# Side-chain swaps in a minibinder against a Bacillaceae nucleotidyltransferase

The target was a nucleotidyltransferase from Bacillaceae.

Target sequence: MYGIEKKVYKGLIDYFSEQPKIAQVTLFGSRAKGTSNYNSDIDLCITYHGNAKASVMEDIEELIGIYSCDIVFGDQLNKELEKQIIRDGVVIYTPSYEKNSSLHE

Starting binder: MPFVEEAERLIAENEEIFLEIKEYLSEEDQERKLRTVALHKKNLKIIVGSGNLILLEKLLDRIKRKRNLVISEKERAERLKASGSKAKISN

Modelled complex:
């Protein structure tokens, strides 16, 4: 999925589903555009309503193995980054009843 | 391989700063900091073994970003200490 190892990708989606304050996660950058290589960052925009952003970042750091991840939060976007995400972003997570819907749909 | 000694040094420095401020962290956050140190050491070993210099530079950047957060936490802990506060750092 997006050039990310399946175990890593599934681990991220499972983590997001366990965080009630995460309302949406959008992948952007080269992996969302289909121009990535093995060494590309995982660029994430997280719509987060909690007060523990550092903990979310630390949790994701534990899940990504050797990948590098760049996290921005939806309430901290500048206008240029917002335009990039609207243009090229792919929503990879929203709260849902079906845990595997993003993998099959 | 370049950067390996720097990465090792920064991981150790992050741990030292964490230990300096641990009384201002919850027990859960203390354990998380220890897991992060262990993960950076593990990832360094894997990336060095693979010889992937690009991922090594990216791992070094991940370690540096963690250092920035830990330094910010230290500054807040020092302000709490100076004020006599018993509050915990929350992020």
């Amino acid at each position: 999925m997006y050039g990310i190892e399946k175990k890593v990708y599934k681990g991220l989606i499972d983590y997001f589903s366990e965080q009630p304050k995460i309302a949406q996660v959008t992948l952007f950058g080269s992996r969302a555009k289909g121009t990535s290589n093995y060494n590309s960052d995982i660029d994430l925009c997280i719509t987060y309503h909690g007060n523990a952003k550092a903990s979310v970042m630390e949790d994701i750091e534990e899940l990504i193995g050797i990948y590098s991840c760049d996290i921005v939060f939806g309430d901290q976007l500048n206008k240029e980054l917002e335009k990039q995400i609207i243009r090229d972003g792919v929503v990879i997570y929203t709260p849902s009843y079906e845990k595997n819907s993003s993998l099959h749909e | 391989m370049p950067f390996v000694e720097e990465a090792e040094r920064l991981i150790a420095e992050n741990e030292e700063i964490f230990l300096e401020i641990k009384e201002y962290l919850s027990e859960e956050d203390q354990e998380r900091k220890l897991r992060t140190v262990a993960l950076h050491k593990k990832n360094l070993k894997i990336i060095v073994g693979s010889g992937n210099l690009i991922l090594l530079e990216k791992l070094l950047d991940r370690i540096k970003r963690k250092r920035n957060l830990v330094i910010s936490e230290k500054e807040r802990a020092e302000r709490l200490k100076a004020s006599g506060s018993k509050a915990k750092i929350s992020n």

All structures and binding effects described here were predicted by computation, and none was measured in a laboratory.

## Design 1: N43H

The predicted verdict on N43H was a loss against the starting binder. N43, on the binder's second helix, had hydrogen-bonded to the backbone of target G65. Histidine kept that bond and added packing against target G65 and I66, but binder R62 lost touch with target I64. The ring may have been an awkward fit so close to the target's backbone, and asparagine stayed.

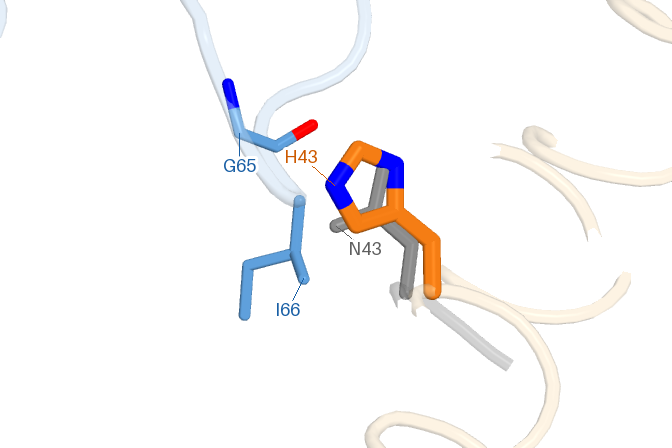
N43H beside target G65 and I66, with the old side chain gray, the new one orange and target residues blue. Each close-up shows one of several predicted models, with close polar atoms joined by dashes; the description keeps to bonds found in a majority of the models.

## Design 2: L39F and K58D

Predicted binding by the L39F and K58D variant trailed far behind that of the running best. Binder L39, on helix 2, had rested against target E62, while K58, on helix 3, had formed a salt bridge with target D41 and touched target S68. The variant could not be placed reliably on the target. An aspartate facing D41 would be expected to repel it, though the bulkier phenylalanine may have shared the blame.

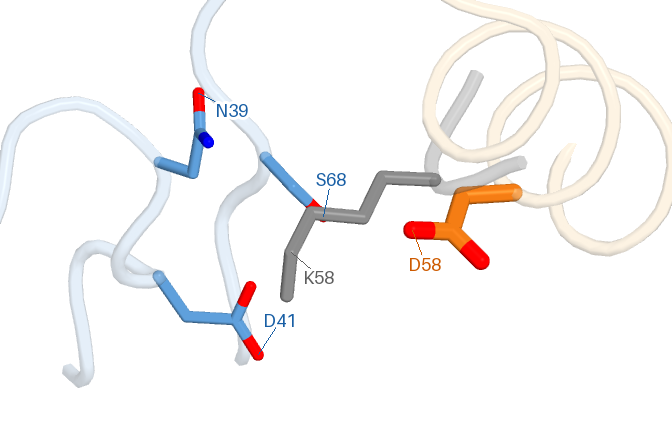
K58D near target N39, D41 and S68, with the variant laid onto the earlier design's pose.

## Design 3: N43Q and L55I

With N43Q and L55I in the binder, modelled binding worsened sharply. L55, on helix 3, had lain against the target loop at Y38 and N39, but no dependable binding mode emerged for the variant. Both swaps preserved chemistry while changing shape: glutamine could have overshot the backbone of target G65, and isoleucine branches closer to the main chain than leucine. Their effects could not be separated.

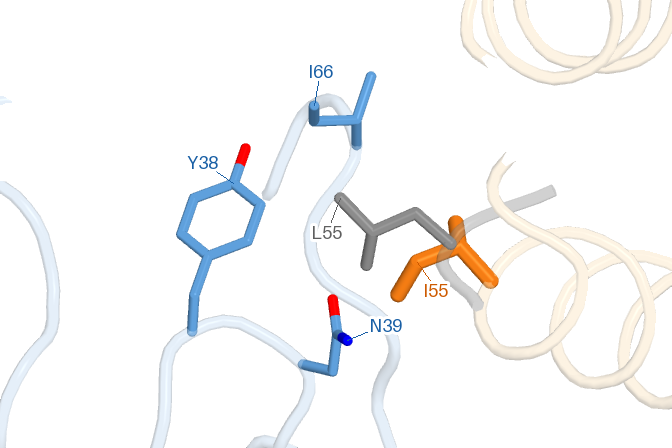
L55I with target Y38, N39 and I66.

## Design 4: L55Y

As a result of L55Y, predicted affinity toward the target fell. Tyrosine retained leucine's contacts with target Y38 and N39, hydrogen-bonded to the Y38 backbone and reached target I66 and Y67. Binder R62 again slipped off target I64. The richer contacts did not explain the loss, although accommodating the large ring may have carried a cost.

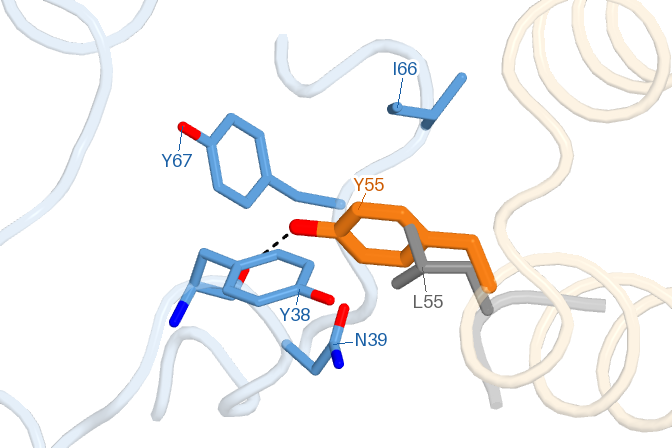
L55Y among target Y38, N39, I66 and Y67.

## Design 5: N43Q and I46R

For N43Q with I46R, the computed verdict was a large loss. Binder I46, on helix 2, had made a hydrophobic contact with target I66, next to the backbone bond from binder N43. The new complex was too uncertain to read. Arginine seemed a poor partner for that nonpolar side chain, but N43Q had now appeared in two heavy losses, so either swap could have been responsible.

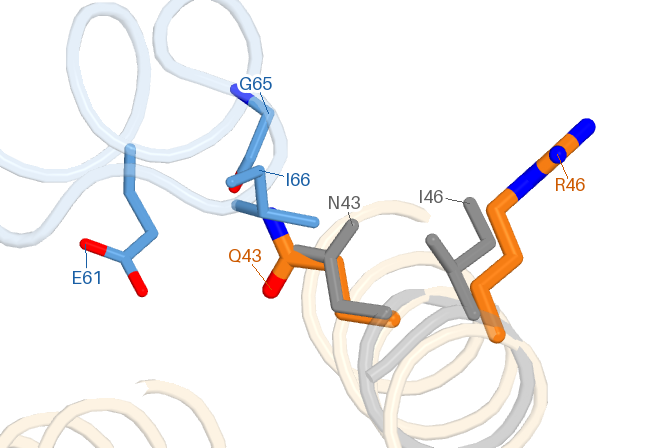
N43Q and I46R near target E61, G65 and I66, with the variant superimposed on the earlier design's pose.

## Design 6: L55Q

Modelled binding by the L55Q variant resembled that of the running best, and leucine stayed. Glutamine only grazed target Y38, N39 and I66. Elsewhere, binder R65 gained a salt bridge to target E61 and binder N91 a hydrogen bond to target S55, while binder L39 and R62 lost their packing against target E62 and I64, respectively.

Those changes may have cancelled out, or position 55 may have tolerated loose contact better than aromatic bulk. Losing the I64 contact apparently did not always bring a penalty.

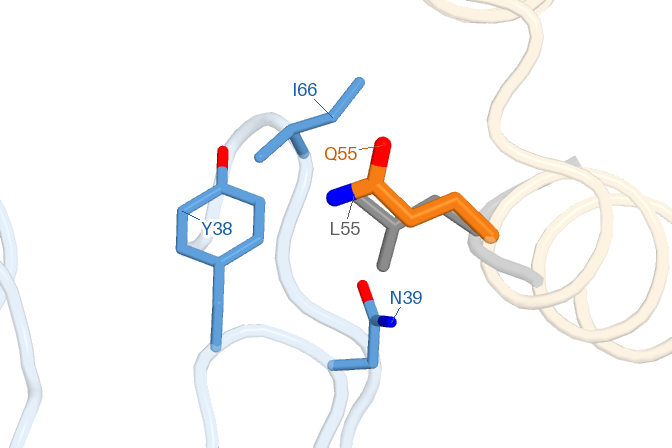
L55Q beside target Y38, N39 and I66.

## Design 7: F3I

With F3I in the binder, predicted binding improved, and this design became the running best. Position 3 lay on helix 1, where neither phenylalanine nor isoleucine made lasting contact with the target. The contacts therefore offered no explanation, though an effect on the binder's own helix packing was conceivable.

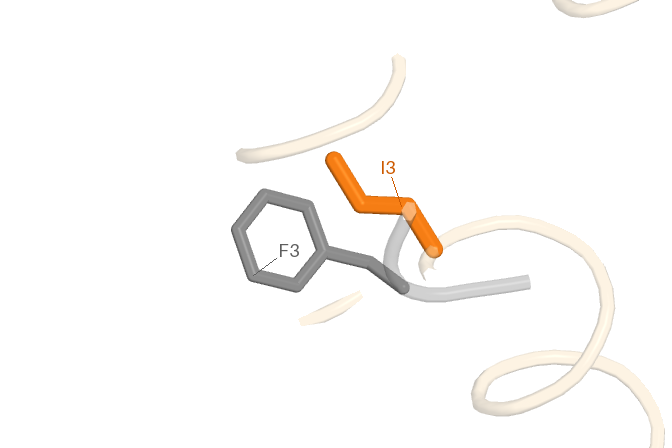
F3I, with no target residue close enough to be drawn.

## Design 8: R32H and L55W

As a result of R32H and L55W, much predicted affinity was lost. In the running best, R32 on helix 2 had formed salt bridges with target E58 and D59, and binder L55 had nestled against target Y38, N39 and I66. The variant found no convincing orientation. Histidine, shorter and mostly neutral, probably served the acidic pair poorly, and tryptophan may have repeated the crowding suspected with tyrosine.

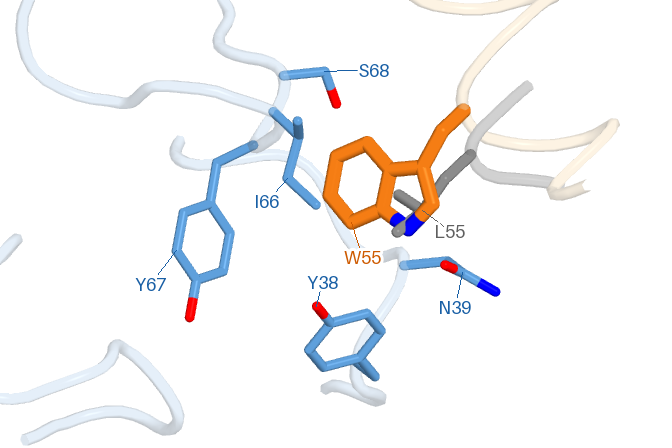
L55W with target Y38, N39, I66, Y67 and S68.

## Design 9: R32K and K58D

The predicted verdict on R32K with K58D was a heavy loss, with no trustworthy complex to inspect. Lysine preserved the positive charge facing target E58 and D59, though without arginine's broad hydrogen-bonding head. K58D removed a side chain that had bonded to the backbone of target N39 and paired with target D41. This charge reversal, shared with design 2, was the likelier culprit, but it was not tested alone.

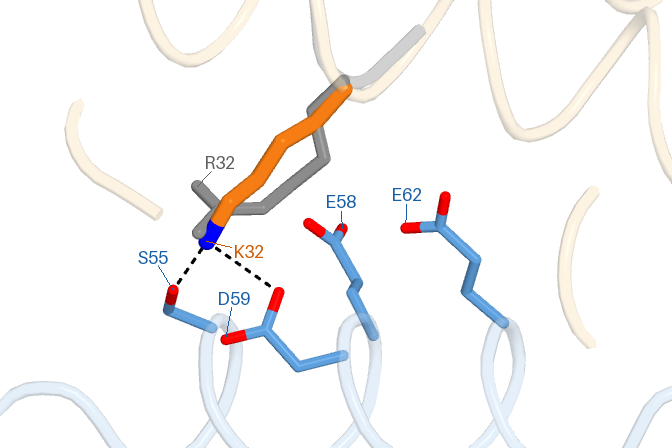
R32K near target S55, E58, D59 and E62.

## Design 10: L39S and V70L

Computed binding by the L39S and V70L variant far surpassed that of the running best, and both swaps were carried forward with F3I. Serine touched target E62, as leucine had, while position 70 on helix 3 had no persistent target contact before or after.

Nearby, binder R35 gained a salt bridge to target D59, and binder N43 settled against target G65. Binder R32 added packing against target D59 but gave up its salt bridge to target E58. A small polar residue may have suited this acidic surface and let helix 2 seat better, although an indirect contribution from V70L could not be excluded.

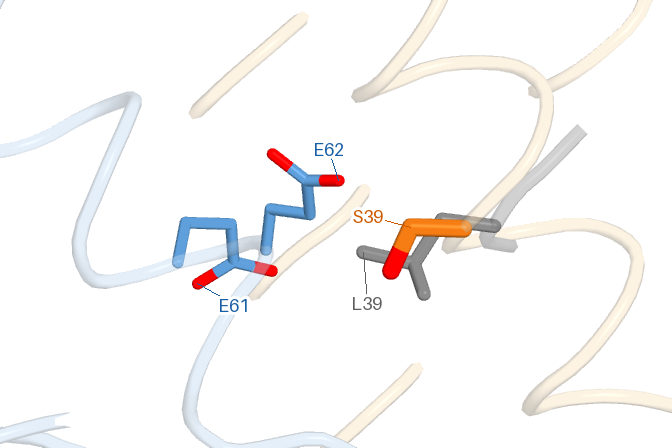
L39S beside target E61 and E62.

## Design 11: K58I and R62N

With K58I and R62N in the binder, expected binding worsened greatly. R62, on helix 3, had formed a salt bridge with target E61, hydrogen-bonded to the target backbone at E61, G65 and Y67, and lain along target I64 and S68. The variant's placement was unresolved. Asparagine lacked the reach and charge to reproduce that network, and isoleucine could not pair with target D41, so both swaps plausibly hurt.

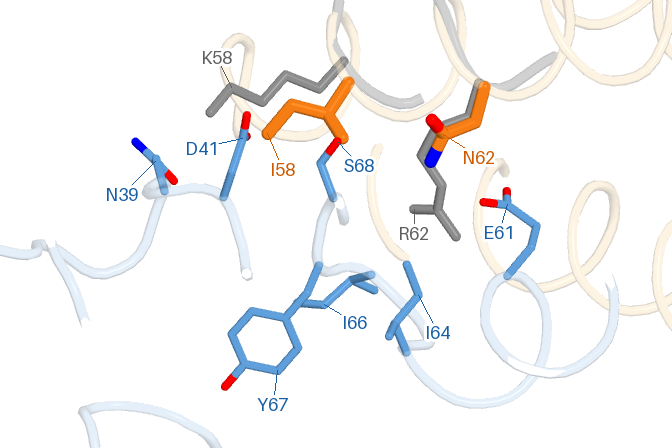
R62N and K58I laid onto the earlier design's pose, near target residues including N39, D41, E61 and Y67.

## Design 12: D61N and K66Q

As a result of D61N and K66Q, predicted affinity rose, and both helix 3 swaps joined the running best. Binder K66 had formed a salt bridge with target E58; glutamine instead hydrogen-bonded to it and lay against it. Binder K33 also gained packing there, though binder E73 came close to that like charge and binder R35 lost its salt bridge to target E62.

Binder position 61 made no stable target contact in either form. Still, removing its negative charge may have helped near an acidic surface, so the credit could not go to glutamine alone.

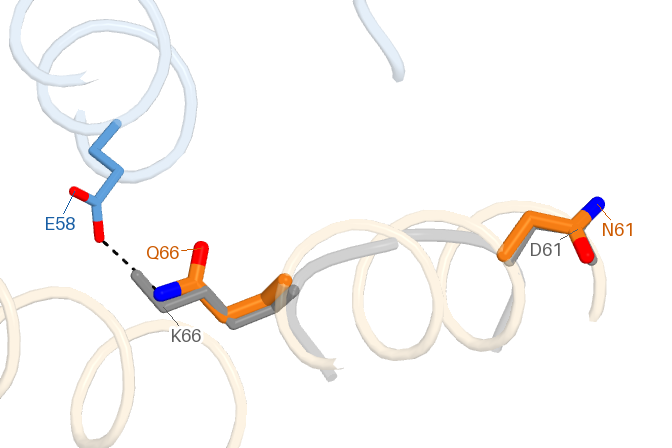
K66Q and D61N with target E58.

## Design 13: R62D and R65K

For R62D with R65K, the modelled verdict was a large loss. Aspartate still touched target E61, but set like charges together where there had been a salt bridge, and arginine's bonds to the target backbone vanished. Binder position 65 merely brushed target C69 as either arginine or lysine, which pointed to R62D as the probable cause. New contacts from binder L69 and N91 to target A54 did not compensate.

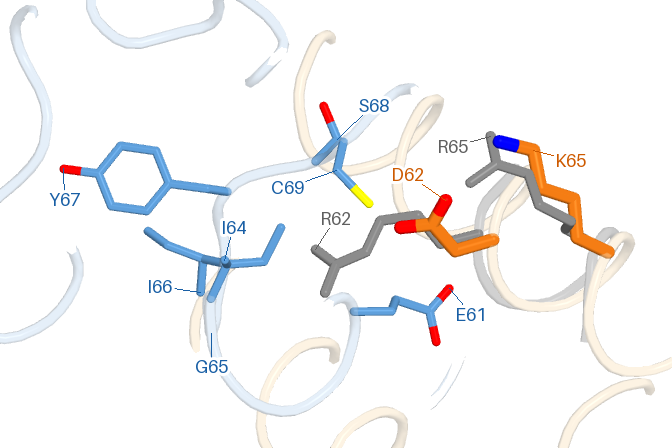
R62D and R65K near target E61 and the stretch from I64 to C69.

## Design 14: L55Y and R62V

Predicted binding by the L55Y and R62V variant fell far short of that of the running best. Tyrosine again bonded to the backbone of target Y38, but valine scarcely reached target E61 and made none of arginine's polar contacts. Binder H40 also lost a hydrogen bond to that glutamate. L55Y alone had been less damaging in an earlier background, suggesting that removing R62 was costly even without a charge reversal.

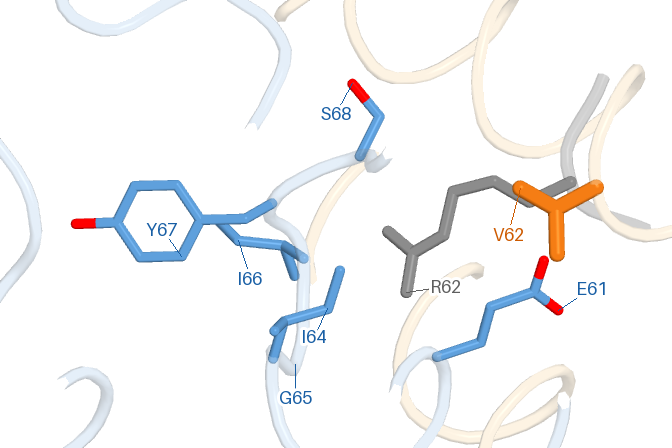
R62V with target E61 and the stretch from I64 to S68.

## Design 15: R32L

With R32L alone in the binder, computed binding worsened steeply. Arginine had hydrogen-bonded to target S55 and formed a salt bridge with target D59. Leucine still leaned on target E58 and D59 but could make neither bond. Binder R35 also lost its bridge to D59, and binder D29 ended up near the like charge of target E58. This acidic patch appeared to need a charged, hydrogen-bonding partner as well as packing.

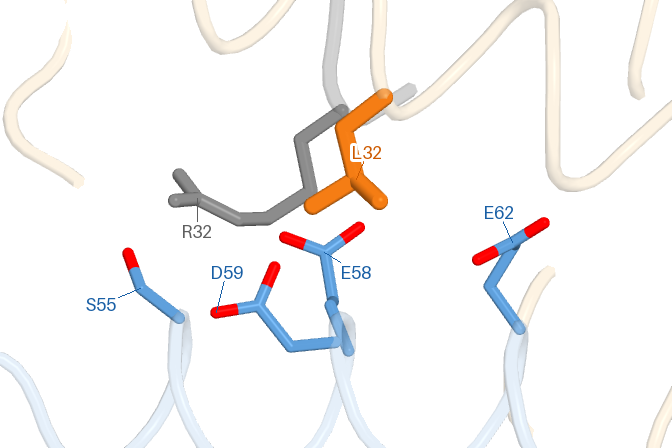
R32L beside target S55, E58, D59 and E62.

## Design 16: I47T and I54K

As a result of I47T and I54K, predicted affinity declined. Threonine on helix 2 still met target I66, and lysine on helix 3 still met target N39. Binder R35 even regained its salt bridge to target E62, so the contacts did not account for the result. Replacing the isoleucines with polar side chains may have weakened hydrophobic burial.

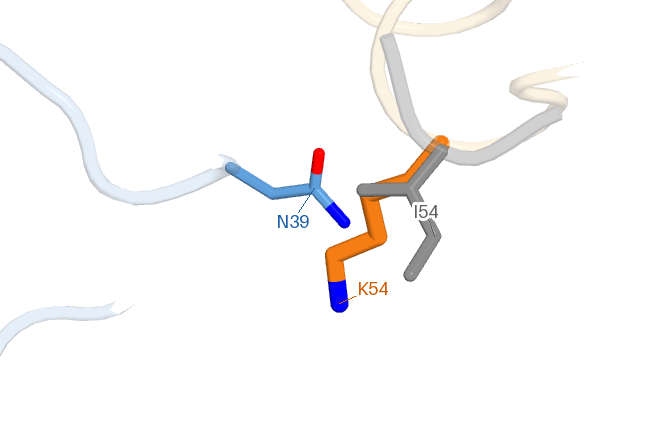
I54K next to target N39.

## Design 17: I47A and R62H

The predicted verdict on I47A with R62H was a severe loss. Alanine made only glancing contact with target I66, where isoleucine had packed. Histidine touched target E61 and S68 and bonded to the backbone of target C69, but lacked arginine's salt bridge and original backbone bonds. Both the thinner hydrophobic contact and the broken polar network probably contributed.

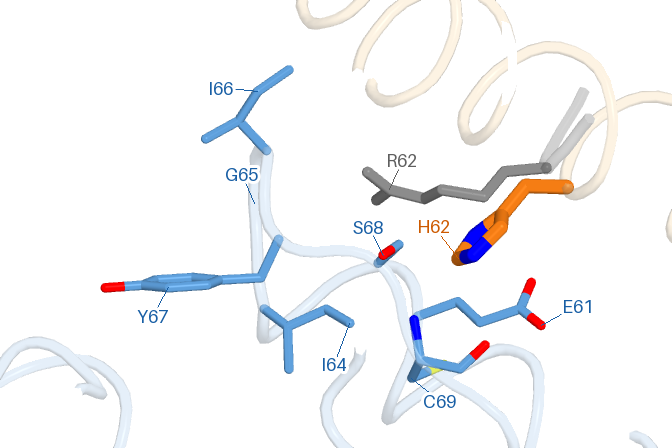
R62H near target E61 and residues I64 to C69.

## The overall best

Design 12 was the overall best, carrying F3I, L39S, D61N, K66Q and V70L. Its interface was modelled with confidence, and its predicted binding was far better than the starting binder's.

Final sequence: MPIVEEAERLIAENEEIFLEIKEYLSEEDQERKLRTVASHKKNLKIIVGSGNLILLEKLLNRIKRQRNLLISEKERAERLKASGSKAKISN

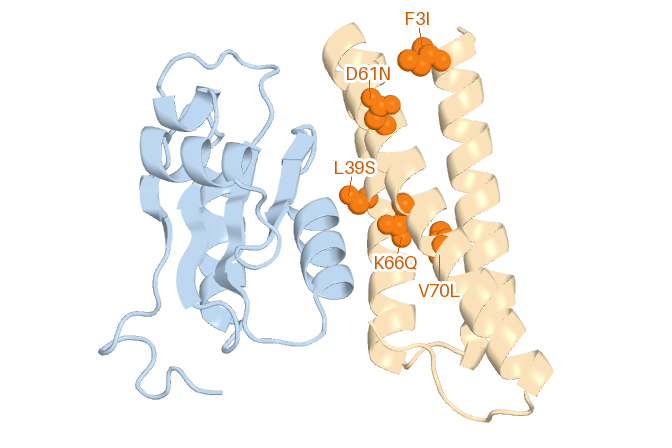
The whole final complex, with the target pale blue, the binder pale orange and side chains that differ from the start as orange spheres.

## What this target wants from a binder

The predictions favored long, positively charged side chains facing the target's acids. The cleanest evidence was for binder R32, opposite target S55 and D59. Binder R62, linking target E61 to the neighboring loop backbone, and binder K58, paired with target D41, also appeared central, although they were only changed alongside other residues. Binder K33 and R35 supplied further salt bridges.

Around those charges, the favored design had a compact asparagine at 43 for the backbone of target G65, isoleucines at 46 and 47 against target I66, and aliphatic residues at 54 and 55 by target N39. Neutral polar residues at binder 39 and 66 accompanied predicted gains, each together with a swap outside the contact surface, and F3I showed that such a position could matter by itself.

The predictions argued against acids at binder 58 or 62, shorter replacements for R32 or R62, larger residues at 43 and aromatic rings at 55. Extra contacts alone were a poor guide to better predicted binding.